Reading substitutions in a nanobody against a Euzebya pacifica acetyltransferase

The target, an acetyltransferase from Euzebya pacifica, has this sequence: MADVPYPPPPEIVLPHPWVLGEYRLRPPEPRDVPALTEALQSVEVQRFTRVPSPYDVHDAEQYVRSAREGLERGDAIRLLVTDPPGEQLYGACGLEIDWRDGVAELGYWLHANARGRGIATRVGSELCRFGFGLGLGRIHLQAAVNNPGSVEVARRIGFVQEGTLRLAAIDGPAGSTAAPRADMHVFGLLPGELLPVAP

The starting binder is a nanobody (VHH) of 119 residues: QVQLQESGGGLVQAGGSLRLSCAASGSNFEITFMGWYRQAPGKLRELVAAIYGVGGTYYADSVKGRFTISRDNAKNTVYLQMNSLKAEDTAVYYCNARVIEGRSLEDYWGQGTQVTVSS

Here is the predicted structure of the unmutated complex.
């Protein structure tokens, strides 16, 4: 058979409901805007993610629109992590997909009240499994060297550390001119490398 | 190893319908994509319709509204329902499956099934 092109991006259809024990994954909706706006005042989230800073209601509204559009185009999955009824916000996770090479970047953040519970590992693993089910050939993740929680999450999912980018990020809110810079570990995950996750 | 078997092709009058089937068999595989390609004589092979392992579908513009892809997970079989067939749909139709084997994606192809649409 002659070579054929990589498949075009799909319209992504998510499981509904997408429940993982005590957690649910779902797209953000307009009703989530107040909770998102409040949660993203967190200094820790702003330190380790590139959310707009300061974060305001218009940023949350744009995030909600971007999540719907990303699923329709097939190039982004942006989900909230909640309790099973879908009411209490624990954080967010997502894949940013580049279909030119069939790769995606995994990202997530957790609400301060949701940390230390294994949530990131469980939802990150499930999202990677879903991404490989879309036909991705590789998923990658970056974590600041001084963020041992994210490094441990990457290891538990099955990511392999592939290098360290020198001073690749601001260690502080996005755009800060006063914050120091930090090295970033680079992790990769290939199909079949996903580790089992305890229920 | 995965083996794909197409069926359901044949001769049909314009405006008619056919249903193609593609059954996947083998051991130790996880399908991420199953698609139907077609190739008319002298033409390049083109993707017609596809269904992804986690859901979601694709259709070429030339078949939207006329063709429907579906899957029966219990049988590892995908179907292409082809309605309102036109002469330009005449081609050999190939089933393709992309699967995870080890750390890479691998493509498998069926032998092809002929669809001929007479006017």
């Amino acid at each position: 058979m002659a070579d054929v092109p990589y498949p075009p991006p799909p319209e992504i259809v998510l499981p509904h409901p997408w429940v993982l024990g005590e957690y649910r994954l779902r797209p953000p909706e307009p009703r989530d805007v107040p909770a998102l706006t409040e949660a993203l005042q967190s200094v820790e989230v702003q330190r380790f993610t590139r959310v707009p800073s300061p974060y305001d209601v218009h940023d949350a509204e744009q995030y909600v629109r971007s999540a719907r559009e990303g699923l329709e185009r097939g190039d982004a999955i942006r989900l909230l992590v909640t309790d099973p009824p879908g009411e209490q916000l624990y954080g967010a996770c997502g894949l940013e997909i580049d279909w030119r090479d069939g790769v995606a970047e995994l990202g997530y953040w957790l609400h301060a009240n949701a940390r230390g519970r294994g949530i990131a590992t469980r939802v990150g693993s499930e999202l990677c499994r879903f991404g490989f089910g879309l036909g991705l050939g590789r998923i990658h993740l970056q974590a600041a060297v001084n963020n041992p929680g994210s490094v441990e999450v990457a290891r538990r999912i099955g990511f392999v550390q592939e290098g360290t980018l020198r001073l690749a990020a601001i260690d502080g809110p996005a755009g800060s001119t006063a914050a120091p810079r930090a090295d970033m570990h680079v992790f990769g995950l290939l199909p079949g490398e996903l580790l089992p996750v305890a229920p | 190893q995965v083996q794909l078997q197409e069926s359901g092709g044949g001769l049909v009058q314009a405006g008619g319908s056919l249903r193609l089937s593609c059954a996947a068999s083998g051991s130790n595989f996880e399908i991420t994509f199953m698609g139907w390609y077609r190739q008319a004589p002298g033409k390049l092979r083109e993707l017609v319709a596809a269904i992804y392992g986690v859901g979601g579908t694709y259709y070429a513009d030339s078949v939207k509204g006329r063709f429907t892809i579906s899957r029966d997970n219990a049988k590892n079989t995908v179907y292409l329902q082809m309605n309102s067939l036109k002469a330009e749909d005449t081609a050999v139709y190939y089933c393709n499956a992309r699967v995870i084997e080890g750390r890479s994606l691998e493509d498998y192809w069926g032998q092809g099934t002929q669809v001929t649409v007479s006017s």

The site on the target brings together a proline-rich loop between D3 and V13, helix residues F130, F132, G133 and L134, the loop that follows from G135 to G137, and another loop from L190 to E193. Numbering runs sequentially along each chain and follows no antibody scheme. All structures and binding effects here come from computation, and none has been measured. Each design is compared with the parent, meaning the best design so far. The first parent is the starting nanobody, which has no reliably modelled position on the target.

Design 1. Does the binder hold the target more weakly or more strongly with F33->W in CDR1? Prediction: neither, as it fares about the same. Tryptophan offers a broader aromatic face than phenylalanine, but the binder finds no dependable placement with either, so there are no contacts to compare. The parent keeps F33.

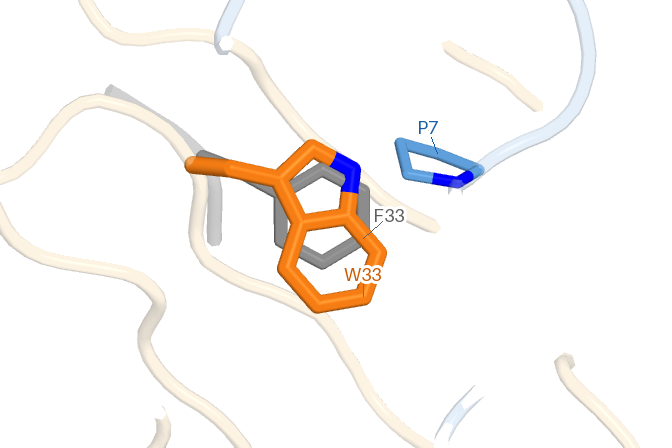
F33->W is shown with target P7, with the old side chain in gray, the new one in orange and the target's residues in blue. Dashes in these pictures mark polar contacts in a single prediction; the text goes by what most predictions agree on, which may be fewer bonds.

Design 2. Is V54->W, in CDR2, an improvement on the parent? Prediction: no, it is a step backward. A small branched side chain gives way to the bulkiest one available. The position may lack room for it, though that is only a guess while neither version settles on the target. V54 stays.

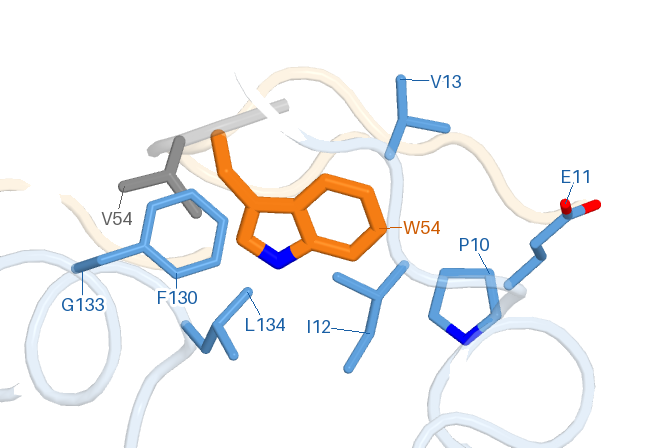
V54->W is shown with target P10 to V13, F130, G133 and L134.

Design 3. True or false: with L105->N in CDR3, the binder no longer binds as well as the parent? Prediction: true, it binds less well. Asparagine is close to leucine in size but swaps a greasy tip for a polar amide. Losing nonpolar surface could matter, but the binding geometry is too uncertain to say where. The substitution is dropped.

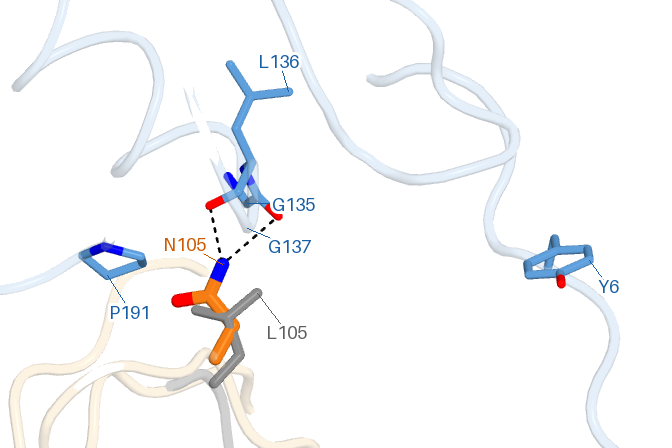
L105->N is shown with target Y6, G135, L136, G137 and P191.

Design 4. Is binding weaker or stronger with R98->T in CDR3? Prediction: weaker. Threonine has neither the reach nor the positive charge of arginine. With no trustworthy placement before or after, contacts cannot tell us which property counts. The starting nanobody remains the parent.

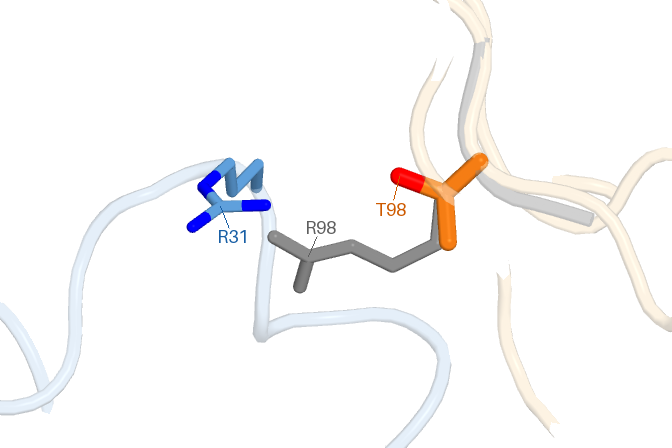
R98->T is shown with target R31, with the old binder laid onto the new pose.

Design 5. Do Y52->W and V54->T, made together in CDR2, improve on the parent? Prediction: yes, they are an improvement. The previously unplaced binder now takes up a defined position. Its W52 lies against target P7, P10 and L134, while its T54 nestles against F130, G133 and L134. A broad indole ring is a natural partner for proline rings and leucine, and threonine keeps valine's compact shape while adding a hydroxyl. Because the substitutions arrive together, neither can claim the gain alone. Both pass into the new parent.

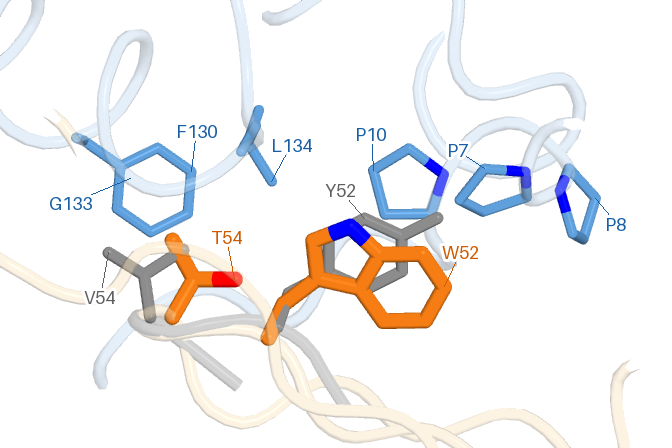
Y52->W and V54->T are shown with target P7, P8, P10, F130, G133 and L134.

Design 6. True or false: G56->K in CDR2 leaves the binder less able to bind than the parent? Prediction: true, and by a wide margin. The binder's G56 only grazes target E11 and V13. Lysine might seem a good match for that glutamate, yet the binder loses its defined position. The loop may need glycine's backbone freedom, or there may be no space for a long side chain. G56 is kept.

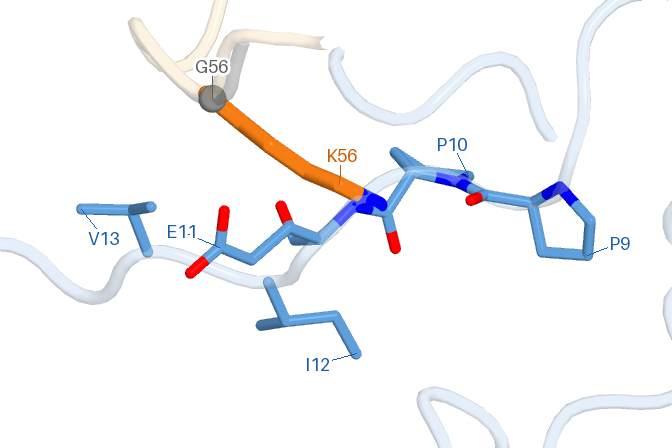
G56->K is shown with target P9 to V13, with the variant laid onto the earlier design's pose.

Design 7. Does pairing W52->Y in CDR2 with R103->F in CDR3 weaken or strengthen binding? Prediction: it weakens it greatly. In the parent, W52 spans target P7, P10 and L134, and R103 rests against target L190. The variant has no reliable placement. Tyrosine may cover too little of the nonpolar patch, or a rigid phenyl ring may be a poor stand-in for arginine's flexible chain, and this design cannot separate the two. Neither substitution is kept.

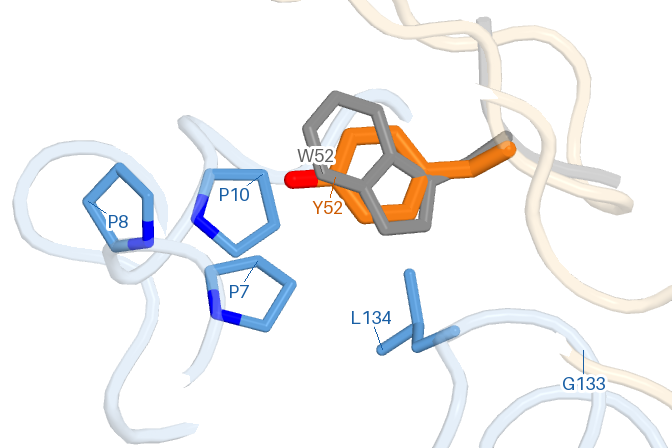
W52->Y is shown with target P7, P8, P10, G133 and L134.

Design 8. Is the combination of T54->I in CDR2 and R103->G in CDR3 an improvement? Prediction: no, it is a long step backward. The binder no longer sits in a definable way, so neither T54's fit against target F130, G133 and L134 nor R103's contact with L190 has a modelled counterpart. Isoleucine adds bulk and removes a hydroxyl, while glycine strips away a whole side chain. Either could be responsible, and the parent is unchanged.

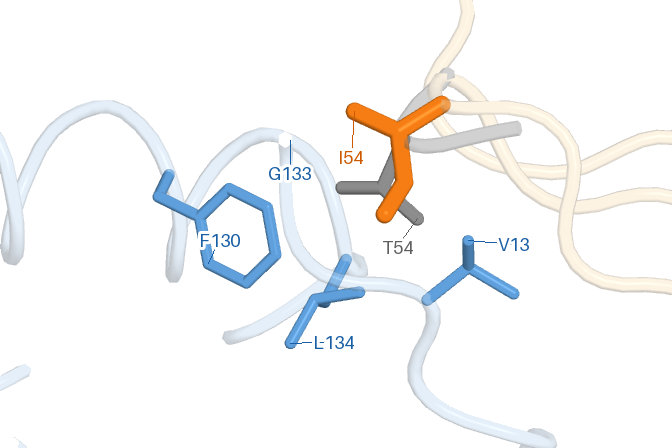
T54->I is shown with target V13, F130, G133 and L134.

Design 9. True or false: with T54->I alone, the binder falls short of the parent? Prediction: true, it binds far less well. This substitution is enough to unseat the binder, so the previous result says little about R103. Although target F130 and L134 are hydrophobic, a greasier partner does not help. Together with the setback from tryptophan in design 2, this suggests that binder position 54 has little room and may also benefit from a hydroxyl. T54 stays.

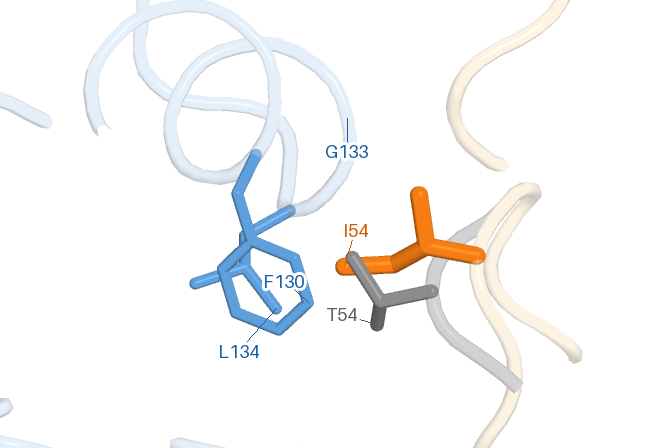
T54->I is shown with target F130, G133 and L134.

Design 10. Is the binder weaker or stronger with G102->M in CDR3? Prediction: much weaker. The parent's G102 just brushes target P191 and G192, and with methionine no dependable arrangement remains. Such light contact hardly explains so large a loss. As at position 56, glycine may be allowing a loop shape that other residues adopt less easily. It is retained.

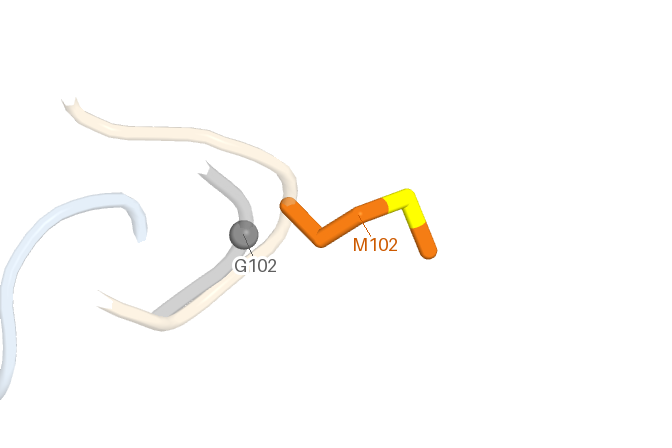
G102->M is shown, with no target residue close enough to be drawn.

Design 11. Does L105->I in CDR3 make a better binder than the parent? Prediction: no, it makes a poorer one. The binder's leucine leans on target P191. Isoleucine keeps that contact and reaches G135 too, while binder W52 gains a hydrogen bond to the backbone of target L134. These additions do not account for the decline. Branching closer to the backbone may suit the loop less well, and since asparagine also fares worse, leucine's shape may be what matters. L105 stays.

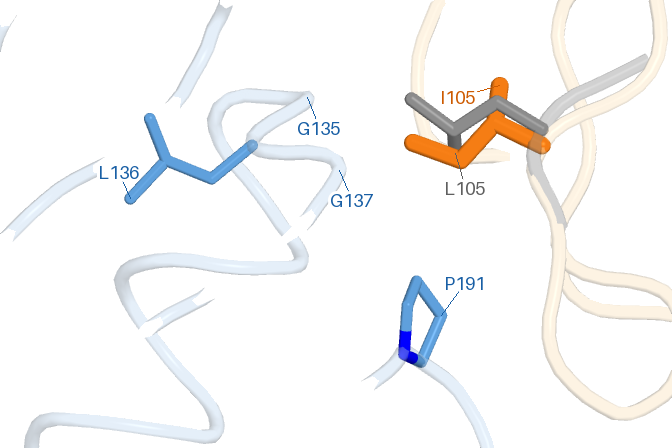
L105->I is shown with target G135, L136, G137 and P191.

Design 12. True or false: with T32->V in CDR1, the binder no longer matches the parent? Prediction: false, it binds better now. Both side chains sit against target G133, so no new partner explains the gain. Valine has nearly the shape of threonine, with a methyl in place of the hydroxyl, which may spare the cost of burying a polar group. V32 joins the parent.

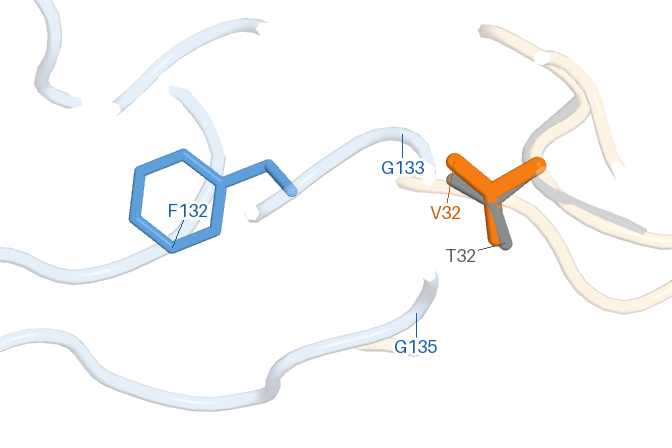
T32->V is shown with target F132, G133 and G135.

Design 13. Does G53->S in CDR2 give weaker or stronger binding? Prediction: stronger. The binder's glycine makes only glancing contact with target G133, whereas serine forms a hydrogen bond to that residue's backbone. A target glycine leaves its backbone accessible, and a short polar side chain seems able to use it without crowding the helix. S53 is carried forward.

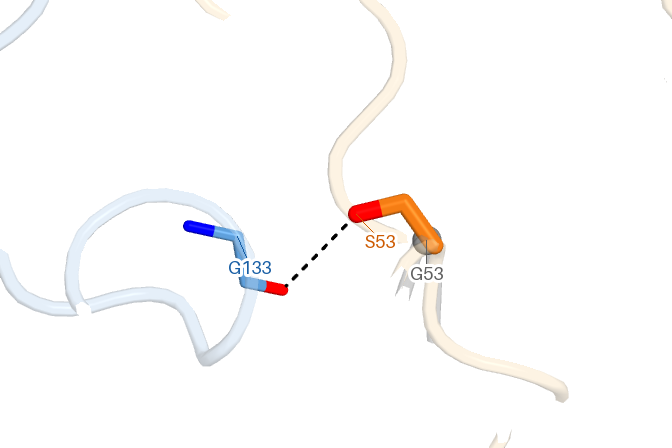
G53->S is shown with target G133.

Design 14. Are T57->G in CDR2 and R98->K in CDR3 together an improvement on the parent? Prediction: no, they are a major setback. Binder position 57 skims target E11 before and after. At position 98, arginine's faint contact with target Y6 gives way to lysine lying against P7. These modest shifts do not explain the size of the drop. Glycine could loosen CDR2, or arginine could do something lysine cannot despite their shared charge. Both substitutions are discarded.

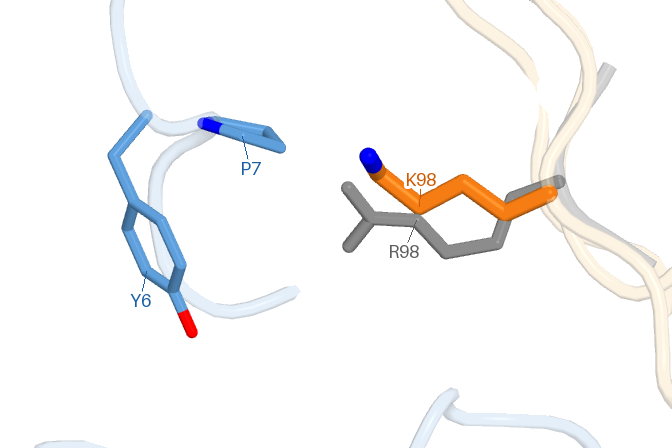
R98->K is shown with target Y6 and P7.

Design 15. True or false: with R98->I and S104->W, both in CDR3, the binder binds less well than the parent? Prediction: true, far less well. In the parent, R98 and S104 lie at the fringe of the interface, just reaching target Y6 and P191 respectively. With hydrophobic replacements, the binder cannot be placed with confidence. Every design that replaces R98 fares worse, which hints at a role in supporting the loop, but here the bulky tryptophan could equally be the cause. The parent stands.

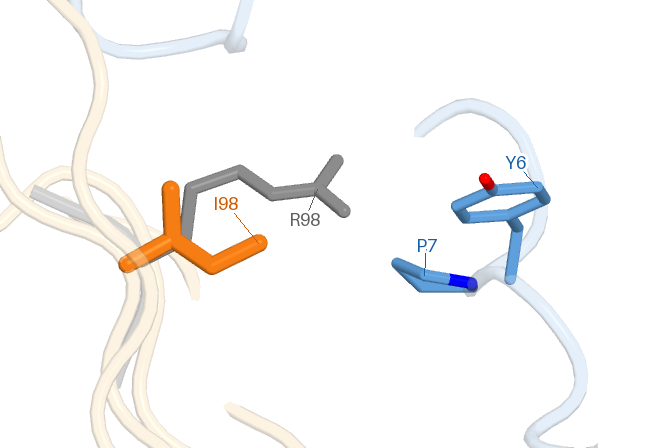
R98->I is shown with target Y6 and P7, with the variant laid onto the earlier design's pose.

Design 16. Is binding weaker or stronger with S53->E in CDR2? Prediction: far weaker. The binder's glutamate forms a salt bridge with target R129, and binder R98 settles more closely against target Y6, but the hydrogen bond to the G133 backbone is lost. An exposed salt bridge often yields little because both charges are already well hydrated. It seems a poor trade for serine's close fit, so S53 is kept.

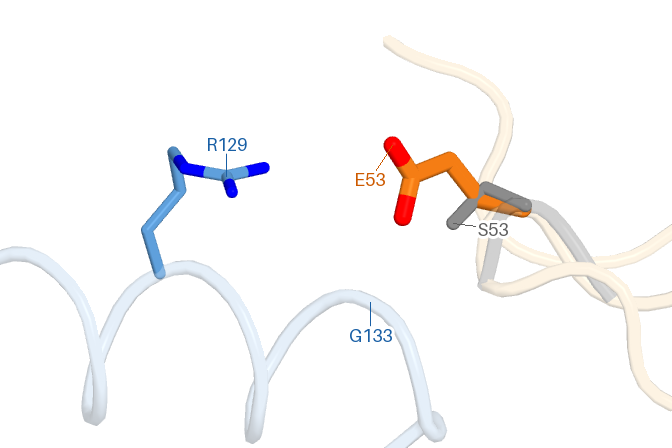
S53->E is shown with target R129 and G133.

The best design overall is design 13, which carries T32->V, Y52->W, G53->S and V54->T. It is predicted to bind far better than the starting nanobody, although its modelled interface is only moderately certain.

Its sequence is: QVQLQESGGGLVQAGGSLRLSCAASGSNFEIVFMGWYRQAPGKLRELVAAIWSTGGTYYADSVKGRFTISRDNAKNTVYLQMNSLKAEDTAVYYCNARVIEGRSLEDYWGQGTQVTVSS

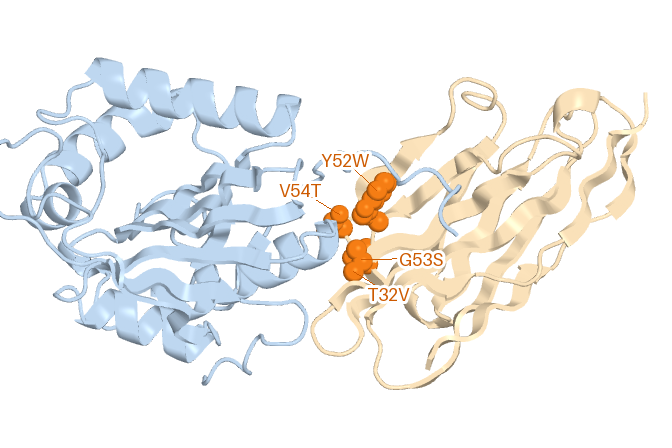
The whole final complex is shown with the target in pale blue, the binder in pale orange and the side chains that differ from the start as orange spheres.

What does this target want from a binder? The predictions favor aromatic and nonpolar side chains along its proline-rich loop. Binder W52 bridges target P7, P10 and L134, F33 and L47 meet P7, and Y58 meets P8. Framework residues Y37, R45 and W109 gather around target V4, with Y37 also lying against P5 and hydrogen bonding to its backbone. In CDR3, I100, R103 and L105 rest on target P191, L190 and G135 respectively. Many of these positions are never varied, so their importance is inferred from the model alone.

Around target G133, the predictions favor small, closely matched binder residues: nonpolar valine at 32, serine at 53 for the backbone hydrogen bond, and threonine at 54. They also favor keeping the binder's G56, G102, R98 and L105. They argue against larger hydrophobic residues at 54, long side chains in place of those two glycines, and giving up the hydrogen bond at 53 for a salt bridge.